A histidine at the end of a helix, just ahead of a short loop, marks the binding site on the DUF3263 domain-containing protein from Actinomycetes. Around it lies a largely helical surface of nonpolar and charged side chains.

Target sequence, possibly one domain of the protein: MDALFNRWAPRDYLDIDAILASGRYTREQLLTIAAEHNPGFDRGMFAESLFYLRRIPDRDFTPYEVTTDAVAAMRLRFADWEQQLTN

Starting design, a helical minibinder of 71 residues: SLALAIANEQMAILMLRVVVRRVLRHMNGGKDEEIDEELKEDKEEMKEILKEFPELYEKYKNYIDAFLSSN

The two are predicted to dock like this:
């Protein structure tokens, strides 16, 4: 296995999921903010990024003290969001 | 190739990371020195991926150009 640094950050998914769970922003409001602050932002690109959550194994979430059930529920929310963005 | 597919996944995840960091900075009143430093590291990571896989530049050109020229 290559010793390259893996810059994948389970924290990024947890942070965006927590923002939505708080009710502070809806999905569409968050995308609007993202587009305002990220020139060149593309919803298709963002949907692709949501898809890649499936590449992060459950064990990578262990340092963040979340249960496997919480991670599973989060995966379903992101899958729903990704599907919404592509339909 | 497999290596290019992995690099594309790394780029997509890096782009999500940048989006999240900029949204968090926005929520913190637009100022966050720790996030600013993290975004500089993200730019360096993006440049390293593009150095090895320049093909990815064409796919993400608009985002890459904008990110490398902004904070």
């Amino acid at each position: 296995m290559d010793a390259l640094f893996n810059r994948w950050a389970p924290r990024d998914y947890l942070d965006i999921d927590a923002i939505l769970a708080s009710g502070r922003y809806t999905r569409e409001q968050l995308l609007t903010i993202a587009a305002e602050h990220n020139p060149g932002f593309d919803r298709g690109m963002f949907a692709e990024s949501l898809f890649y959550l499936r590449r992060i194994p459950d064990r990578d979430f262990t340092p963040y003290e979340v249960t496997t059930d919480a991670v599973a529920a989060m995966r379903l929310r992101f899958a729903d969001w990704e599907q919404q963005l592509t339909n | 190739s497999l290596a290019l597919a992995i690099a594309n996944e790394q780029m997509a995840i890096l782009m999500l990371r940048v989006v999240v960091r900029r949204v968090l900075r926005h929520m913190n009143g637009g100022k966050d020195e720790e996030i600013d430093e993290e975004l500089k590291e993200d730019k360096e990571e993006m440049k390293e991926i593009l150095k090895e896989f320049p093909e990815l530049y064409e796919k993400y050109k608009n985002y890459i150009d904008a990110f490398l020229s902004s904070n």

Every structure and binding effect described here is predicted by computation, with nothing measured in the laboratory. The binder lays its first helix along the site, while its third helix meets the target's loop and the helix that follows. Each variant is made from the working design, the best one so far, and compared with it.

## Variant 1: Asn62

The first mutation is Asn62 to His, in the binder's third helix, where the asparagine only grazes the target's Gly40. Computed binding holds level, and Asn62 stays. The histidine rests more fully against Gly40, but a glycine offers little surface to bury, which may be why the closer contact adds nothing.

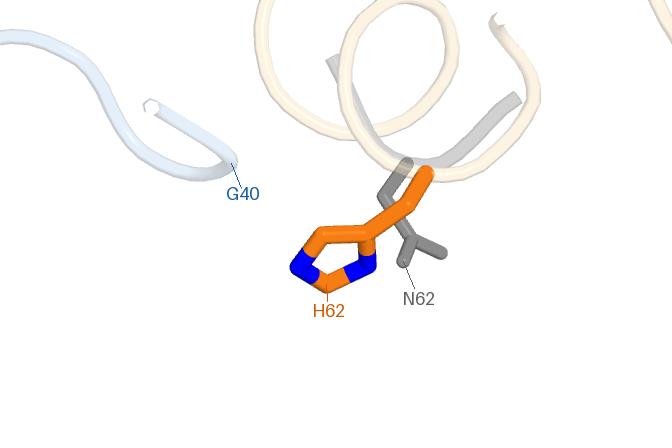
Asn62 to His beside the target's Gly40, with the old side chain in gray, the new one in orange and the target in blue. These views use one predicted model apiece and draw its polar contacts as dashes; the text counts only contacts that most of the models share.

## Variant 2: Tyr60

Tyr60 to Asp replaces a third-helix ring that lies against the target's Met45 and hydrogen bonds to its Glu48. The predicted effect is strongly negative, so the tyrosine is retained. The binder shifts to another pose, with Asp60 against the target's Pro39. A short carboxylate probably cannot cover the methionine, and it would repel the glutamate.

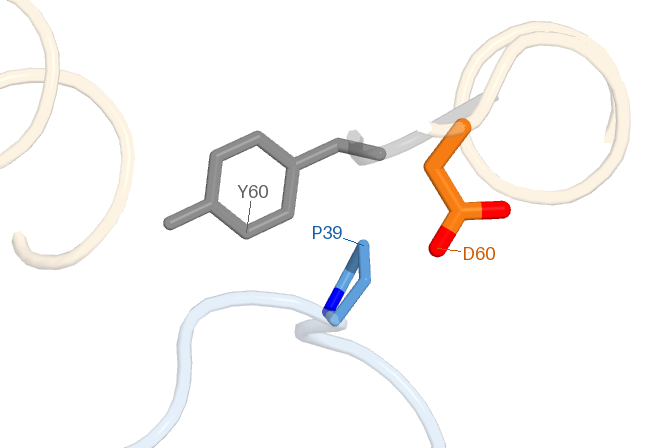
Tyr60 to Asp near the target's Pro39, with the old binder laid onto the new pose.

## Variant 3: Tyr63

One turn along, Tyr63 to Phe removes the hydroxyl from a ring that contacts the target's Asn38, Gly40 and Met45. Computed binding goes up, and Phe63 enters the working design. The ring keeps the same partners, so the contacts do not explain the gain. Possibly the hydroxyl gives up water without finding a hydrogen bond in return.

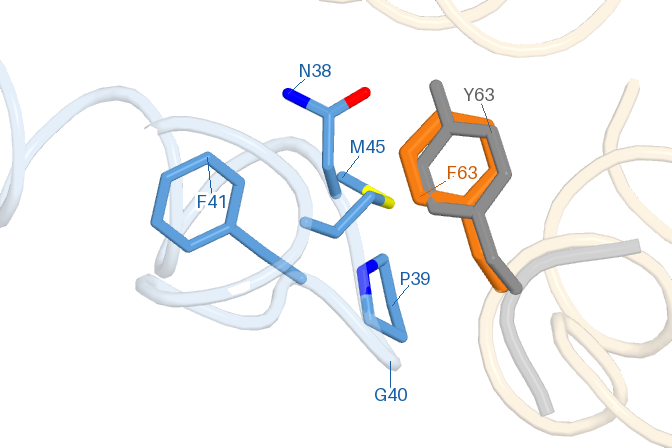
Tyr63 to Phe among the target's Asn38, Gly40, Phe41 and Met45.

## Variant 4: Gln10 and Val23

Two first-helix mutations come together, Gln10 to Asp and Val23 to Ile. The glutamine touches the target's Phe5, and the valine its Ala34. By the model, this variant is more likely to bind, and both are carried forward. Asp10 only brushes the target's Asn6, Ile23 reaches its Leu30, and the binder's Leu16 loses contact with the target's Ile16. Better nonpolar filling by isoleucine is plausible, but the two effects cannot be separated.

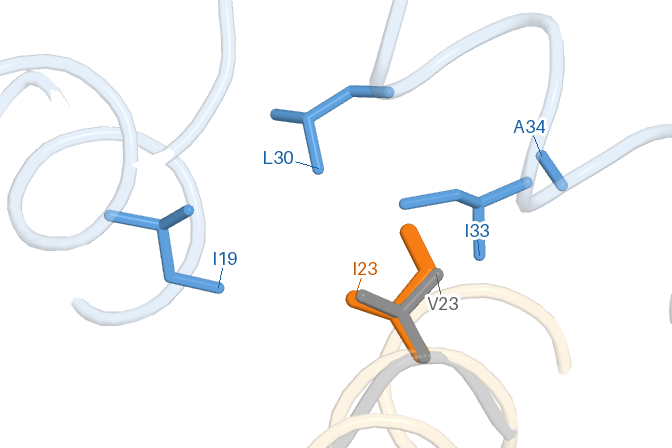
Val23 to Ile facing the target's Ile19, Leu30, Ile33 and Ala34.

## Variant 5: His26

His26 to Glu alters a first-helix residue that sits against the target's Ile33 and His37 and hydrogen bonds to the latter. Computed binding goes down sharply, and His26 remains. Glutamate still touches His37 but loses both the hydrogen bond and Ile33, although the binder's Leu16 regains the target's Ile16. The imidazole seems to supply packing and polar recognition at once.

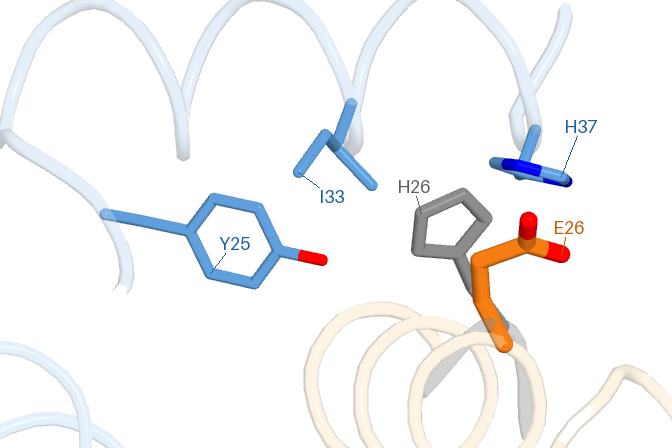
His26 to Glu with the target's Tyr25, Ile33 and His37.

## Variant 6: Ile23

Ile23 to Ala cuts the side chain that meets the target's Leu30 down to a methyl group. The variant is far less likely to bind, by the model, and is set aside. Alanine scarcely reaches the target's Leu30 and Ile33. Among other shifts, the binder's Arg21 comes near the like-charged Arg11 of the target. An underfilled hydrophobic patch is the likeliest cause.

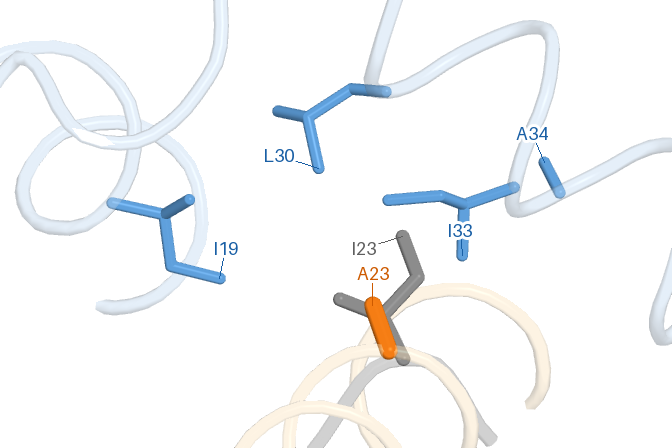
Ile23 to Ala opposite the target's Ile19, Leu30, Ile33 and Ala34.

## Variant 7: Arg17

Midway along the first helix, Arg17 to Ile replaces a residue that forms a salt bridge with the target's Asp12. The predicted effect is negative, and arginine is kept. Isoleucine contacts the target's Ala9 and Asp12, while the binder's Arg21 takes over the bridge and its Asn8 loses a hydrogen bond to the target's Glu48. The substitute ion pair apparently falls short of the original arrangement.

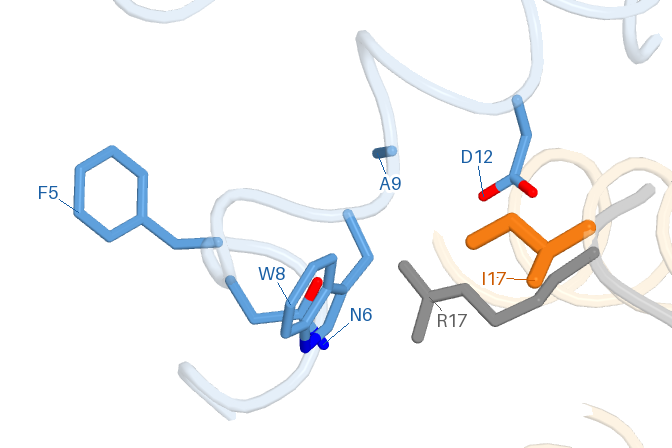
Arg17 to Ile near the target's Phe5, Trp8, Ala9 and Asp12.

## Variant 8: Ile13

Ile13 to Leu moves the branch point of a first-helix side chain that only skims the target's Asn6, Ala9 and Tyr52. This time computed binding goes up, and the working design takes Leu13. It settles against the target's Ala9 and Tyr13, and the binder's Leu16 and Arg17 pick up contacts too. Because the two residues are isomers, the gain probably comes from shape.

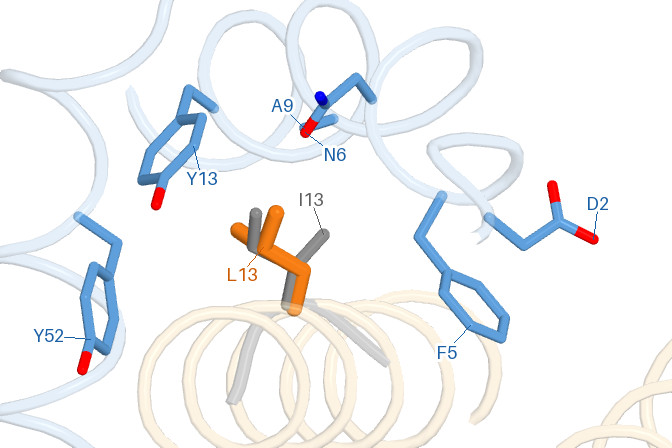
Ile13 to Leu among the target's Asn6, Ala9, Tyr13 and Tyr52.

## Variant 9: His26 and Lys59

His26 to Thr is paired with Lys59 to Tyr. The histidine engages the target's Ile33 and His37, and the third-helix lysine forms a salt bridge with its Glu48. Computed binding goes down, so neither is adopted. Thr26 keeps a hydrogen bond to His37 without the packing, Tyr59 finds no stable partner, and the binder's Glu9 lies less closely against the target's Arg55. Either mutation could account for the decline.

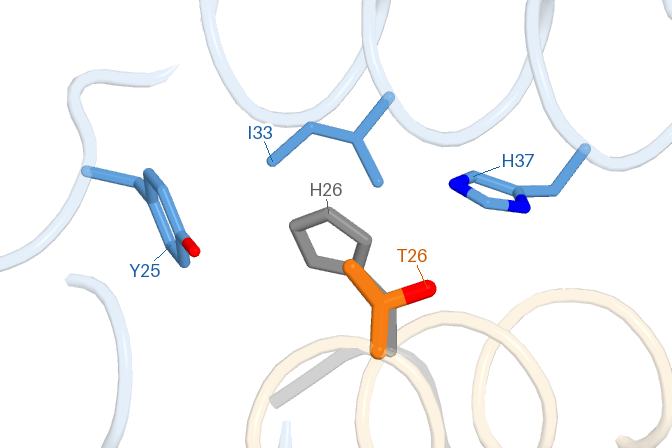
His26 to Thr beside the target's Tyr25, Ile33 and His37.

## Variant 10: Glu45 and Phe63

Glu45 to Lys changes a second-helix residue touching the target's Phe5, and Phe63 to Leu changes the ring against its Asn38, Gly40 and Met45. Together they have a large negative predicted effect and are dropped. Lys45 makes no lasting contact. Leu63 keeps the ring's partners, but the binder's Tyr60 loses its hydrogen bond to the target's Glu48. Both helices may be less well seated, with neither mutation singled out.

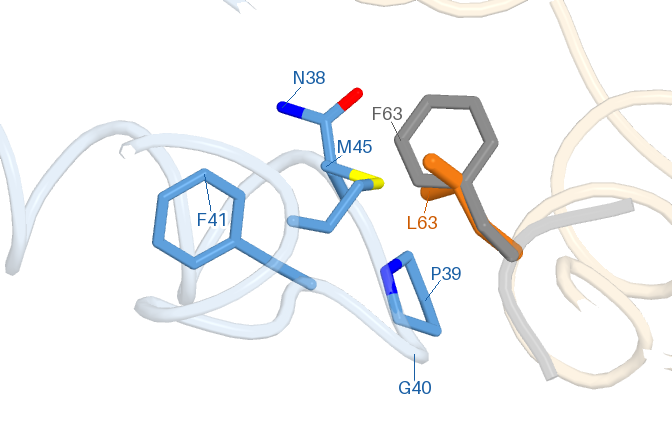
Phe63 to Leu against the target's Asn38, Gly40, Phe41 and Met45.

## Variant 11: Val20

Val20 to Ile adds one carbon to a first-helix residue lying against the target's Asp12 and Ile16. By the model, the result is less likely to bind, and valine stays. Isoleucine has the same partners, while the binder's Leu16 loses touch with Asp12. The space may be too tight for the extra carbon, although the contacts alone do not establish crowding.

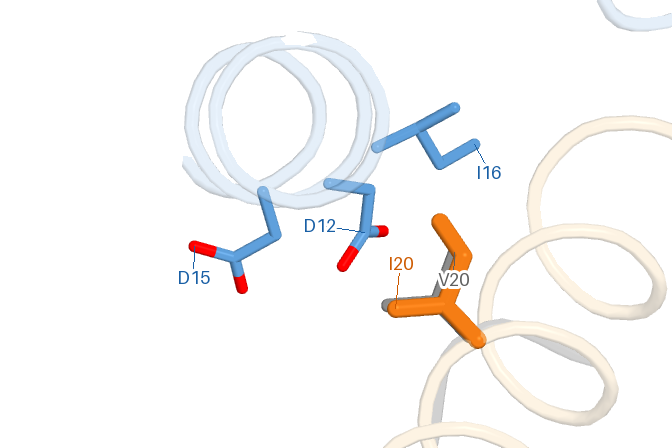
Val20 to Ile with the target's Asp12, Asp15 and Ile16.

## Variant 12: Met27 and Asn62

Met27 to Tyr and Asn62 to Tyr introduce two aromatic rings. The methionine, late in the first helix, contacts the target's Ile19, Arg24 and Tyr25, and the asparagine lightly touches its Pro39 and Gly40. Computed binding goes down steeply, leaving the working design as it is. The variant cannot be placed reliably on the target, so its contacts are unknown. A rigid ring might fit poorly where methionine can bend, but that is conjecture.

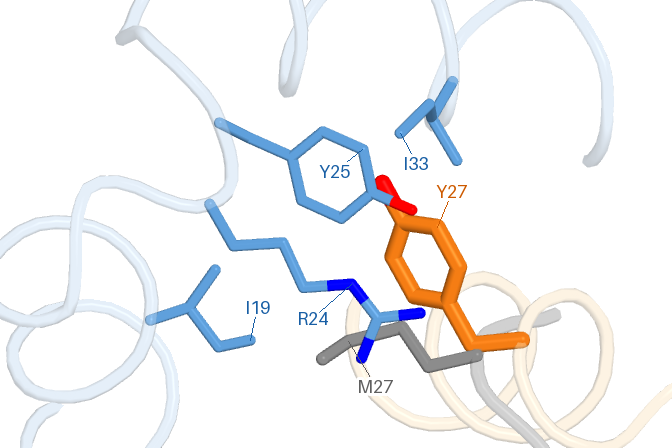
Met27 to Tyr near the target's Ile19, Arg24 and Tyr25, with the variant laid onto the earlier design's pose.

## Variant 13: Met15 and Arg22

In the first helix, Met15 to Ile accompanies Arg22 to Leu. The methionine touches the target's Met45, while the arginine lies on its His37 and hydrogen bonds to that residue's backbone and to Asn38. The predicted effect is positive, and both join the working design. Ile15 keeps the Met45 contact, and Leu22 covers His37 without the hydrogen bonds. Neighboring contacts shift, with the binder's Val19 now reaching the target's Phe46. Less flexible side chains may cost less to fix in place, though neither can be credited alone.

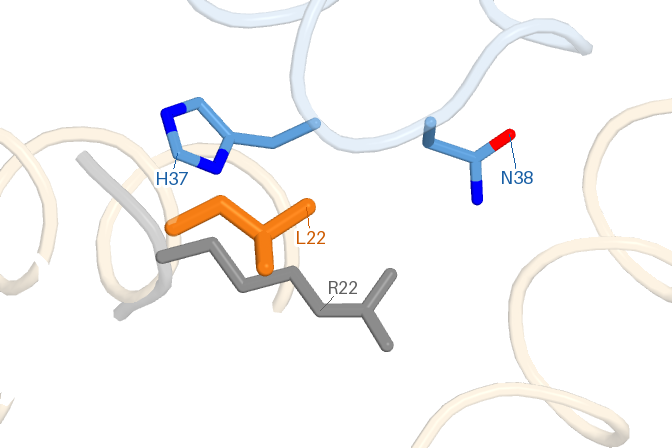
Arg22 to Leu beside the target's His37 and Asn38.

## Variant 14: Val19

Val19 to Phe enlarges a first-helix residue that faces the target's Phe41 and Phe46. The predicted effect is neutral, and Val19 is retained. The ring keeps both partners and also reaches the target's Ile16, Leu30 and Ala34. These added contacts bring no net benefit, perhaps because accommodating the ring costs as much as burying it returns.

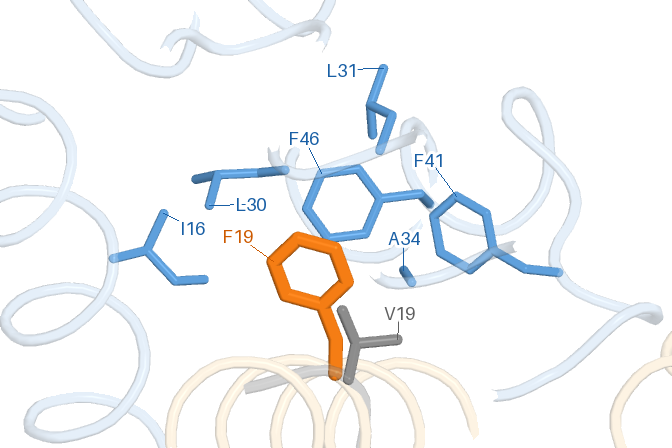
Val19 to Phe amid the target's Ile16, Leu30, Ala34, Phe41 and Phe46.

## Variant 15: Glu52 and Phe63

Glu52 to Phe, at a second-helix position with no regular target partner, comes with Phe63 to Gln. The old ring at 63 contacts the target's Asn38, Gly40, Phe41 and Met45, and its backbone hydrogen bonds to Asn38. The model makes this variant much less likely to bind, and it is discarded. Phe52 remains unengaged. Gln63 meets the target's Gly40, Phe41 and Asp42 but leaves Asn38 and Met45, and the binder's Ile15 also loses Met45. Poorer hydrophobic packing there is a reasonable explanation, though Phe52 may contribute.

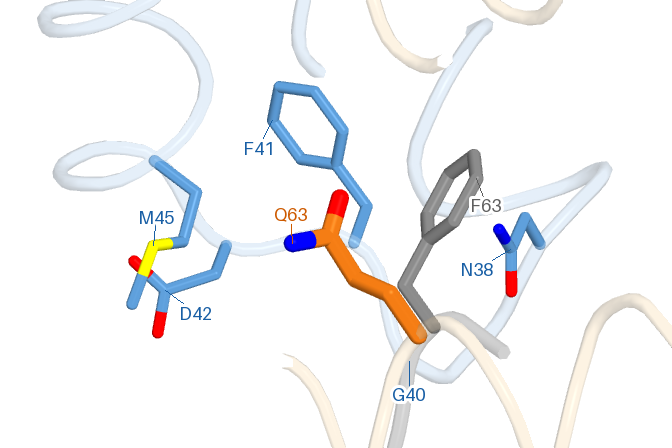
Phe63 to Gln among the target's Asn38, Gly40, Phe41, Asp42 and Met45.

## Variant 16: Asn8 and Ile15

Asn8 to Gln lengthens a first-helix residue that hydrogen bonds to the target's Glu48 and Tyr52, and Ile15 to Met restores the starting residue against its Met45. Computed binding is essentially unchanged, and neither is kept. Gln8 merely brushes Tyr52, Met15 still meets Met45, and the binder's Arg17 loses its salt bridge. These polar links may bring little net gain, or the two mutations may offset each other.

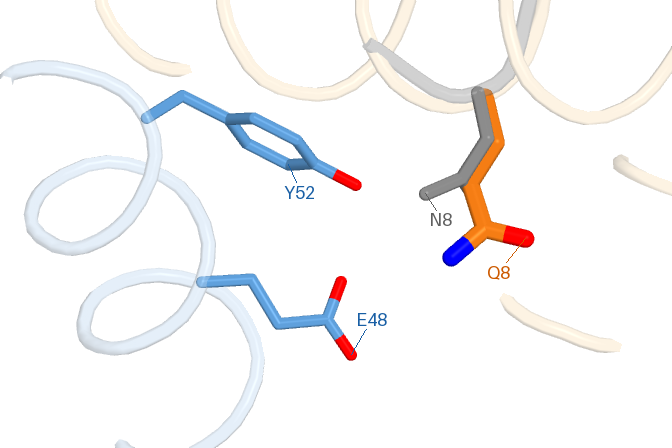
Asn8 to Gln with the target's Glu48 and Tyr52.

## Variant 17: Glu9 and Ile15

Glu9 to Arg reverses a first-helix charge that lies against the target's Tyr52 and pairs with its Arg55, while Ile15 to Leu varies the contact with its Met45. By the model, the variant is about as likely to bind as the working design, which stands. Arg9 keeps only Tyr52, and Leu15 keeps Met45. Competition from water may make the lost salt bridge worth little.

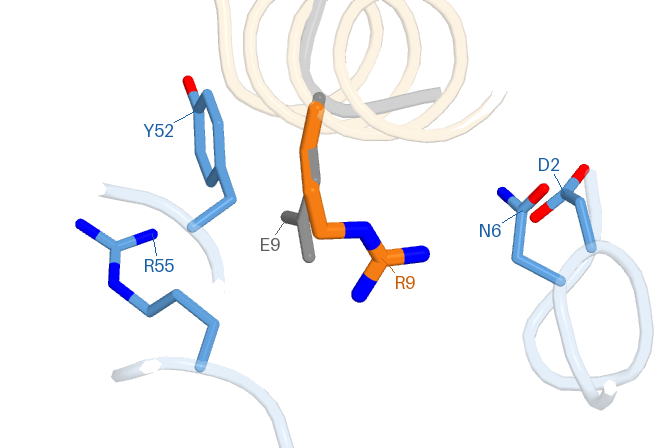
Glu9 to Arg near the target's Asp2, Asn6, Tyr52 and Arg55.

## Variant 18: Arg17

Arg17 to Lys preserves the charge of a residue that now rests on the target's Phe5 as well as bridging to its Asp12. Computed binding goes down by a wide margin, and Arg17 stays. The binder adopts a different pose, in which lysine touches Asp12 without a salt bridge and leaves Phe5. Arginine's reach and flat guanidinium group seem to matter beyond its charge, since even uncharged isoleucine costs less in an earlier working design.

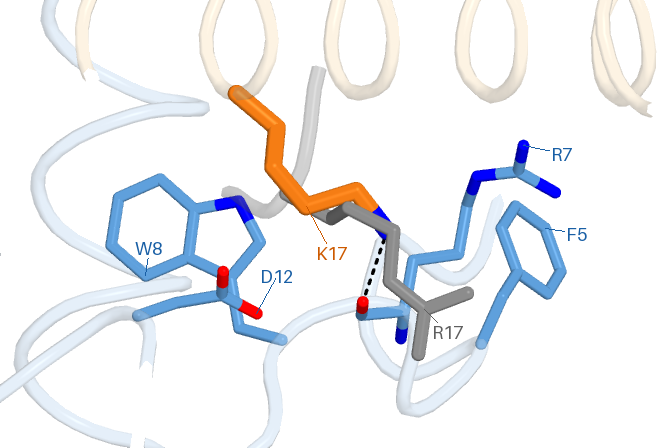
Arg17 to Lys beside the target's Phe5, Arg7, Trp8 and Asp12.

## The resulting design

The best design overall is variant 13, which carries Gln10 to Asp, Ile13 to Leu, Met15 to Ile, Arg22 to Leu, Val23 to Ile and Tyr63 to Phe. Its computed binding is far above that of the start, and its interface is predicted with confidence.

Final sequence: SLALAIANEDMALLILRVVVRLILRHMNGGKDEEIDEELKEDKEEMKEILKEFPELYEKYKNFIDAFLSSN

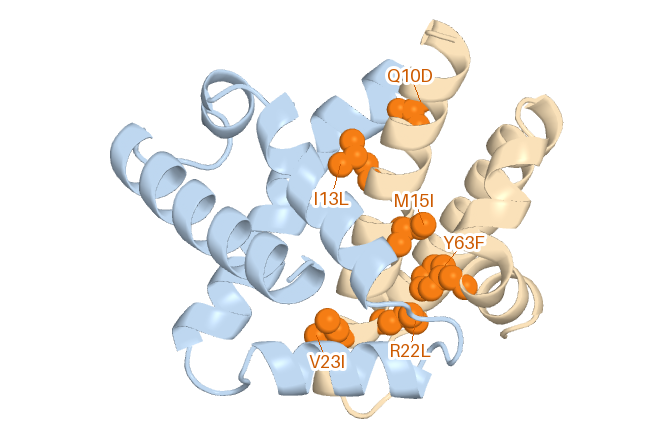
The whole final complex, with the target in pale blue, the binder in pale orange and side chains that differ from the start as orange spheres.

The predictions favor a first helix with closely fitted nonpolar side chains: leucine at 13 against the target's Ala9 and Tyr13, valine at 20 by its Asp12, and isoleucine at 23 against its Leu30. They also favor two residues that combine packing with polar bonding, Arg17 for the target's Phe5 and Asp12, and His26 for its Ile33 and His37. On the third helix, the preference is for aromatic Tyr60 and Phe63 around the target's Met45 and the adjoining loop. Binder positions 8, 9, 15, 19 and 62 appear more tolerant, and leucine serves at 22.

The mutations to avoid, by the model, are those that shrink position 23, enlarge 20, replace Arg17, or put an acid at 26 or 60. Replacing Met27 or losing the ring at 63 also looks unfavorable, though that evidence comes only from paired mutations.